Substitutions in an antibody Fv against an Anaerofustis thioredoxin family protein

This site on a thioredoxin family protein from Anaerofustis posed a mixed chemical problem. Greasy and aromatic loop residues lay beside a polar, charged helix, so an antibody had to cover nonpolar surface without burying polar groups unpaired.

Target: MKEDLNIIILTTNWCPHCRKMERVLDNLGVKYKNYDIYKNSEITNKYPLLKLPTTYFLKGEEVVFLIKGTKEEKEVKSLIDKYFV

Starting Fv: VH: QVHLVQSGSELKKPGASVKVSCKASGYTDEITYIKWVRQAPGQGLEWMGWIYVEYAKPAYAQGFTGRFVFSLDTSVDTAFLEISSLKTEDTGIYYCATELYEVPEVVNTVDIKMAVWGRGTLVTVSS VL: QSVLTQPPSASGTPGQSVNISCSGSSSNIGRNYVYWYQQLPGTAPKLLIYRNNKRPSGVPDRFSGSKSDTSASLAISGLRSEDEADYYCATVDVITSDTLFGGGTKLTVL

Predicted complex (target, then binder):
Amino acid sequence: MKEDLNIIILTTNWCPHCRKMERVLDNLGVKYKNYDIYKNSEITNKYPLLKLPTTYFLKGEEVVFLIKGTKEEKEVKSLIDKYFV
Amino acid sequence: QVHLVQSGSELKKPGASVKVSCKASGYTDEITYIKWVRQAPGQGLEWMGWIYVEYAKPAYAQGFTGRFVFSLDTSVDTAFLEISSLKTEDTGIYYCATELYEVPEVVNTVDIKMAVWGRGTLVTVSS
Amino acid sequence: QSVLTQPPSASGTPGQSVNISCSGSSSNIGRNYVYWYQQLPGTAPKLLIYRNNKRPSGVPDRFSGSKSDTSASLAISGLRSEDEADYYCATVDVITSDTLFGGGTKLTVL
């Protein structure tokens, strides 16, 4: 059970790595919320953009870990399992 | 360390243009975006917007979508602010700024490693 | 222009504590992190507090920030003459997506 897992991904519409990371999250069956940083730049006050994409893995609003850019599906799953029981 | 070195003061007439530079040095590959802030004489700070470094794509605050252009020359690690059709109300100090974040391994709190401001460029627009 | 309200001035004597208030709304301070900047006379702003209450390296712990509801406060304890400066709060407004600064507070150390 992925208790209290919230996922936010910071993206742009022209970013291929953003689409790749979204596919990774989709394949893992996790829900996430996409923020285009040019349409919703206010999100970067709480969750700064470090690279395109930046993916935040949260408990509530608290950052547990983040991923800059892309990572492979297996590695992302391993990280979720490690930090979200 | 990162430093932002801004170009010297400018004295211009209304209708002219000015181009302010902001040269980054040090750990420049960690810079994600450059922010621009202005300060009119005796006034507070005013947000102008930012430019995302990797793709040189600007975002402008409300009120700065016309005569103001942010750009980059990554070959010399320099951001630019160009103001066209200068007006006397454009007089002020123009700052560039950035933040670098701690990004250890995978587990990360969003802590600021350092926050950097240029010293500002005074632009005076006078008839 | 500014939607964040600060008192235009504040004062204290060396060794005292002072609080500088910053009032906003549910669309800015109520939803987003507050930052504080110190601007010494004739210099660029310096980040003093980020994410409501965190200090960057090099900022002494006598500077502290807090936030409650739609307001924020900067506290300076053990006041020193070198603290004489202008202080600005800032946050992001979710309606405009723009950073908002407070109007600034001139702190005088008597």

All structures and binding effects described here were computational predictions; none was measured in a laboratory. Numbering runs sequentially along each chain. Antibody residues are marked VH or VL, and unmarked residues belong to the target. Each variant was built on, and compared with, the best design so far, called the incumbent.

Variant 1. VH V107I/VL T91S changed marginal contacts: VH Val107 had grazed Val64 and Phe65, and VL Thr91 had brushed Asn45. Predicted binding went down. The isoleucine settled against Val63, Val64 and Phe65, but the serine made no lasting contact, and VL Arg31 lost its backbone hydrogen bond to Lys46. Extra nonpolar contact apparently did not offset the losses.

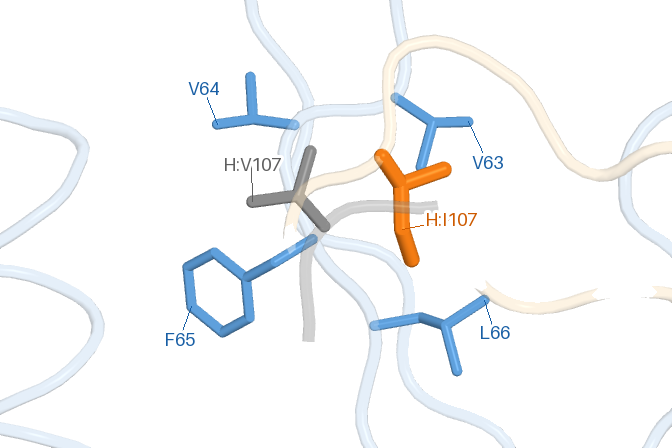
VH V107I near Val63, Val64 and Phe65, with the old binder laid onto the new pose; close-ups show old side chains gray, new ones orange and target residues blue. Each close-up shows one of several predicted models, with close polar atoms joined by dashes; the text counts only contacts that most of the models share.

Variant 2. VH Y101A/VL R51L replaced a tyrosine lying against Pro48 and Leu50 and an arginine hydrogen-bonded to the Lys46 backbone. Swapped into the incumbent, the pair severely impaired predicted binding. No reliable pose emerged. Removing an aromatic cover and a hydrogen-bond donor together probably cost too much, though their shares could not be separated.

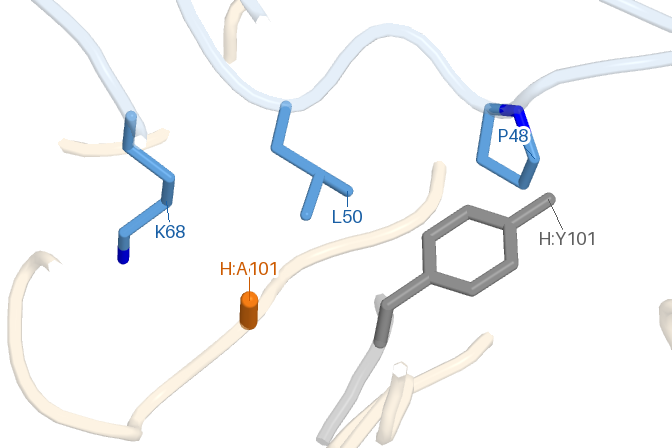
VH Y101A with Pro48, Leu50 and Lys68.

Variant 3. In VH Y52H/VL S97N, the original tyrosine had touched Leu49 and Leu52 and hydrogen-bonded to the Leu52 backbone; the serine had hydrogen-bonded to Ser41 and Glu42. I'd call this variant a loser for predicted binding. The asparagine reached the backbones of Lys39, Ser41 and Glu42, but the histidine kept only nonpolar contact with Leu52. Its shorter reach may have outweighed the richer polar network.

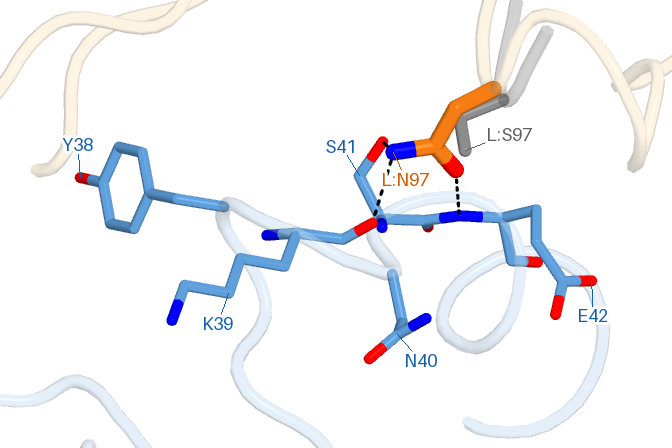
VL S97N beside Lys39, Asn40, Ser41 and Glu42.

Variant 4. VH T32V/VL N32E altered a threonine that touched Leu49 and hydrogen-bonded to the Leu50 backbone, and an asparagine resting on Asn45. The modelled interaction with the target suffered. The valine met both leucines without that hydrogen bond, the glutamate bonded to Asn45, and VL Arg31 let go of Lys46. Placing a negative charge near Glu42 was one possible cost.

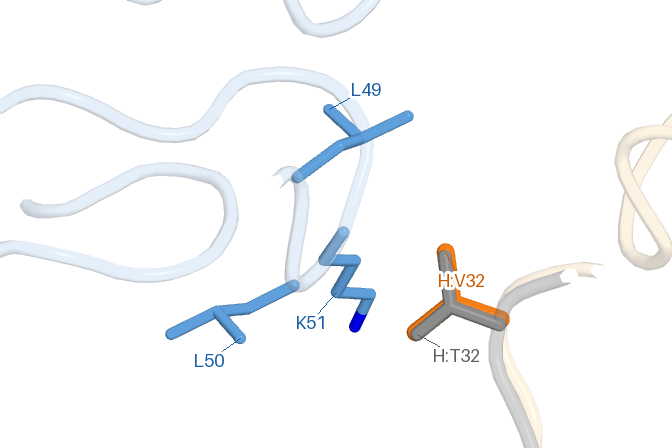
VH T32V beside Leu49, Leu50 and Lys51.

Variant 5. VH Y52F/VL R51V changed the side chains that bonded to the backbones of Leu52 and Lys46, respectively. Predicted binding fell steeply. The phenylalanine still covered Leu49 and Leu52 but had no hydroxyl to donate, and the valine made no stable contact. New hydrogen bonds elsewhere, to Val64 and Asn45, seemingly could not replace those lost.

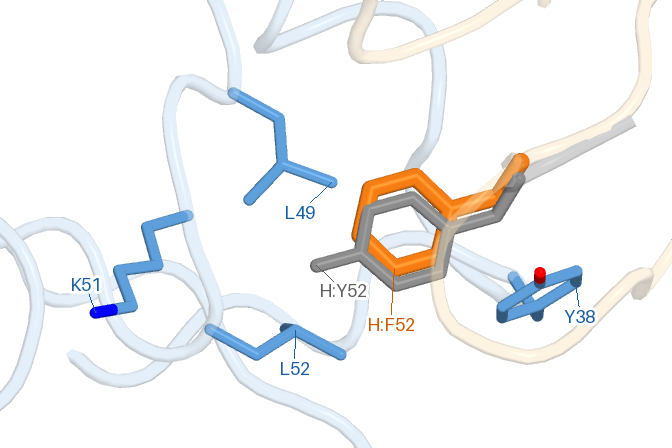
VH Y52F with Tyr38, Leu49 and Leu52.

Variant 6. VH Y52F/VL Y33E paired the same hydroxyl removal with replacement of a tyrosine that lay against Asn45 and Lys46 and bonded to Asn45 through its backbone. Introduced into the incumbent, the change impaired computed binding. The Leu52 hydrogen bond vanished again, while the glutamate kept its backbone bond and touched Lys46 but no longer covered Asn45. The smaller setback than in variant 5 suggested that VL R51V cost more than VL Y33E.

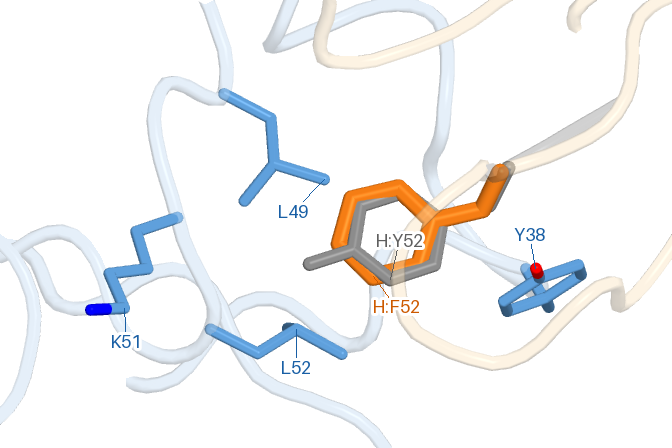
VH Y52F with Leu49, Lys51 and Leu52.

Variant 7. VH Y52M/VL D93Y exchanged the tyrosine at Leu49 and Leu52, along with an aspartate that only skimmed Glu42. I'd rate this a heavy loser for predicted binding. The complex could not be modelled with confidence. Methionine offered neither ring nor hydroxyl, though the bulky new VL tyrosine might also have interfered.

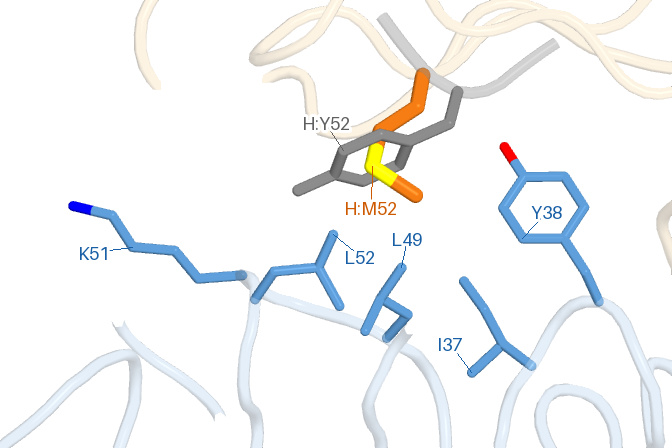
VH Y52M with Ile37, Tyr38, Leu49 and Leu52.

Variant 8. VH Y52H/VL T91S combined two earlier substitutions, at the tyrosine bonded to Leu52 and the threonine bordering Asn45. The predicted interaction suffered badly, and no trustworthy pose was found. The same histidine had fared less poorly in variant 3, so either VL S97N had cushioned it or VL T91S added harm.

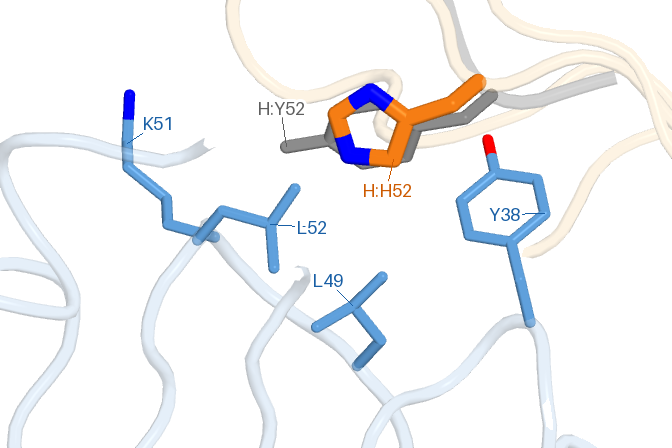
VH Y52H with Tyr38, Leu49 and Leu52.

Variant 9. VH T32K/VH Y101F changed two neighbors of Leu50: the threonine, which also touched Leu49, and the tyrosine, which also touched Pro48. Computed binding dropped sharply. The lysine bonded to the Leu50 backbone but left Leu49, and the phenylalanine preserved the ring contacts. The unchanged VH Tyr52 lost its hydrogen bond to Leu52, hinting that the long, charged lysine had disturbed the fit nearby.

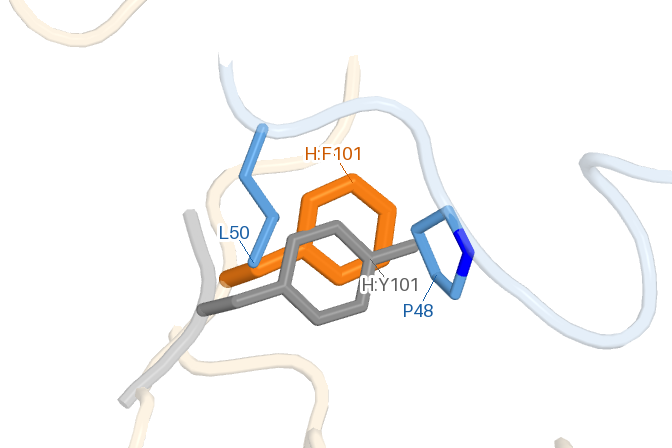
VH Y101F against Pro48 and Leu50.

Variant 10. VH T32P/VL V92S replaced the threonine at Leu49 and Leu50 and a valine set against Glu42 and Asn45. Swapped in, the pair boosted predicted binding, and this variant became the incumbent. The proline touched the leucines only lightly, showing that the Leu50 hydrogen bond was dispensable here. The serine retained both contacts, VH Trp50 gained Leu49, and VL Ser97 bonded to the Lys39 backbone. Proline may have stiffened its loop, or serine may have better suited the polar helix.

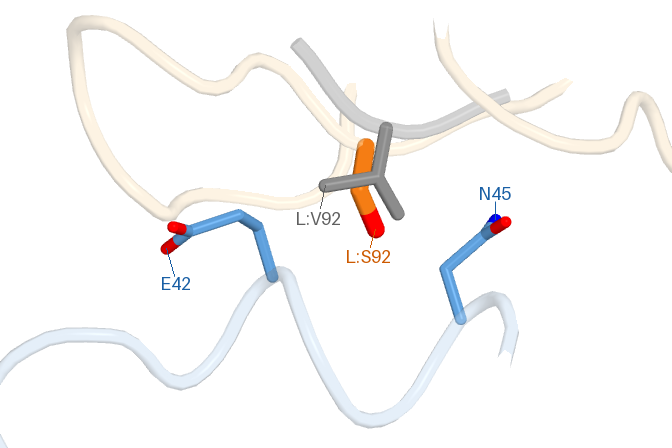
VL V92S beside Glu42 and Asn45.

Variant 11. VH Y33H/VL Y33E altered a VH tyrosine at the fringe of Leu49 and the VL tyrosine covering Asn45 and Lys46. I'd call it a loser by a wide margin for predicted binding. The histidine remained peripheral, and the glutamate kept only its backbone bond to Asn45. As in variant 6, a nearby lysine did not appear to make an acid a good replacement for the ring.

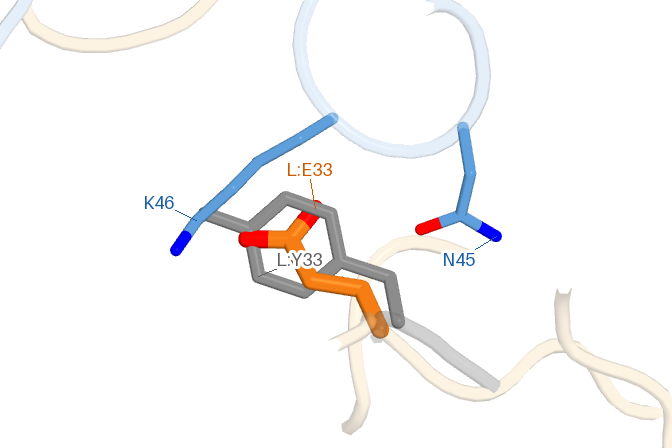
VL Y33E beside Asn45 and Lys46.

Variant 12. VH W50I/VL Y35A shrank a tryptophan spanning Ile37, Tyr38 and Leu49 and a tyrosine in faint contact with Asn45. The modelled interaction suffered greatly. Neither replacement held on to the target, and VH Tyr52 lost its grip on Leu52, which VH Glu54 took up instead. The broad indole had probably both filled space and supported its neighbor.

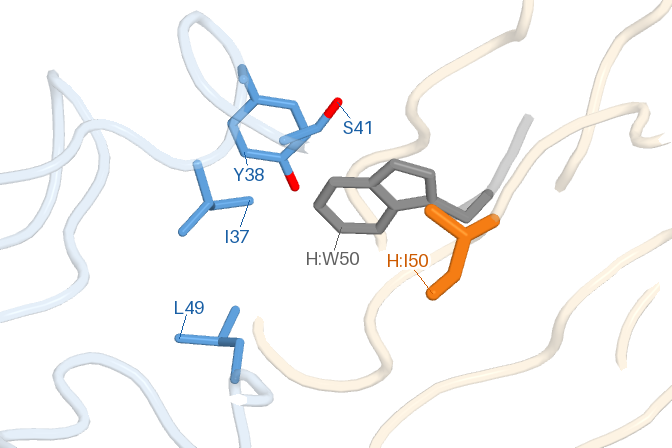
VH W50I with Ile37, Tyr38 and Leu49.

Variant 13. VH T109E/VL N32L changed a threonine that grazed Val63 and the asparagine resting on Asn45. Predicted binding went up, making this the new incumbent. The glutamate had no persistent contact, whereas the leucine lay across Glu42, Asn45 and Lys46. Even charged side chains have nonpolar stems, and covering these plausibly helped, although the leucine was never tested alone.

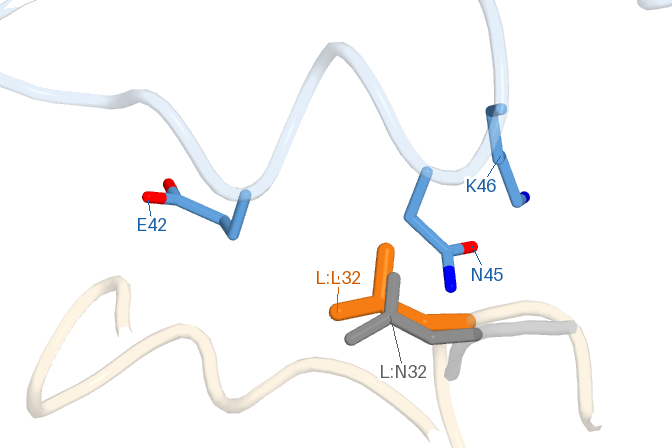
VL N32L against Glu42, Asn45 and Lys46.

Variant 14. VH D29S/VH N108P replaced an aspartate with no regular target contact and an asparagine at the edge of Val63. Placed in the incumbent, the pair left computed binding about the same and was not carried forward. The serine stayed clear and the proline merely skirted Glu62, Val63 and Val64, consistent with both positions being peripheral.

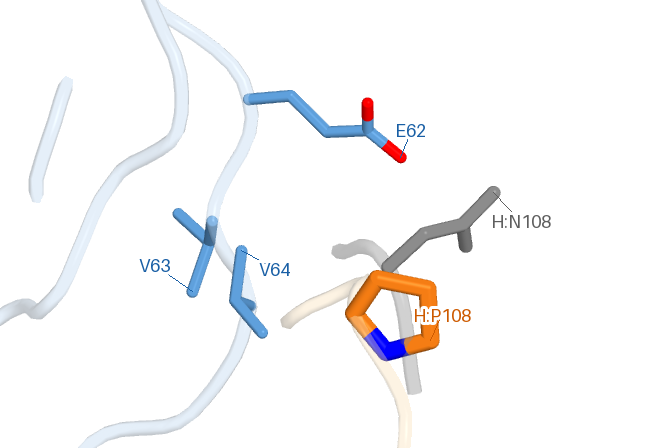
VH N108P near Glu62, Val63 and Val64.

Variant 15. VH Y52R/VH Y55H replaced the tyrosine that now touched Leu49, Lys51 and Leu52, still bonding to the Leu52 backbone, and another lying against Trp14. I'd judge it a severe loser for predicted binding. Its placement on the target was too uncertain to interpret. Arginine beside Lys51 may have been repelled, and histidine offered Trp14 a smaller ring.

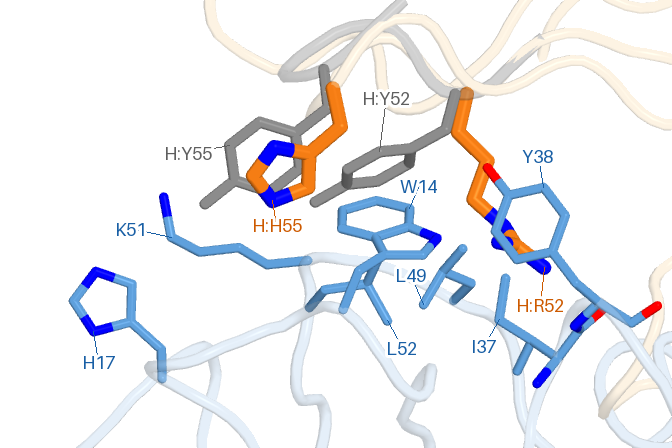
VH Y52R/VH Y55H near Trp14, Leu49, Lys51 and Leu52, with the variant laid onto the earlier design's pose.

The best design overall was variant 13, carrying VH T32P/VH T109E/VL N32L/VL V92S. Its interface was confidently modelled, and its predicted binding was far better than that of the starting Fv.

Final Fv: VH: QVHLVQSGSELKKPGASVKVSCKASGYTDEIPYIKWVRQAPGQGLEWMGWIYVEYAKPAYAQGFTGRFVFSLDTSVDTAFLEISSLKTEDTGIYYCATELYEVPEVVNEVDIKMAVWGRGTLVTVSS VL: QSVLTQPPSASGTPGQSVNISCSGSSSNIGRLYVYWYQQLPGTAPKLLIYRNNKRPSGVPDRFSGSKSDTSASLAISGLRSEDEADYYCATSDVITSDTLFGGGTKLTVL

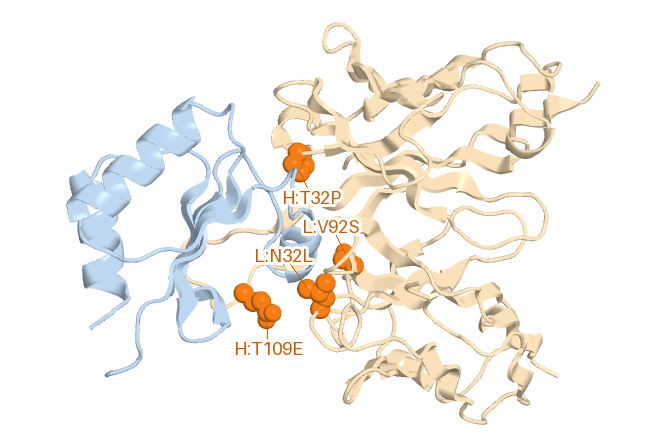
The whole final complex, with the target pale blue, the binder pale orange and side chains that differ from the start as orange spheres.

The predictions favored large aromatics over the target's nonpolar loops: VH Trp50 across Ile37, Tyr38 and Leu49, VH Tyr101 on Pro48 and Leu50, and VH Tyr55 on Trp14. They favored tyrosine at VH 52, whose ring covered leucines while its hydroxyl could reach the Leu52 backbone; every variant replacing it fell behind. Along the helix, they favored VL Leu32 and VL Tyr33 covering Asn45 and Lys46, VL Arg51 bonding to the Lys46 backbone, and small polar serines at VL 92 and VL 97 near Glu42. Proline suited VH 32 in the combination tested.

Changes to avoid included shrinking those aromatics, removing donors to the Leu52 and Lys46 backbones, and placing glutamate at VL 32 or VL 33. Added contact around Val63 and Val64 brought no evident reward. Because every substitution came with a partner, these preferences remained inferences about individual positions.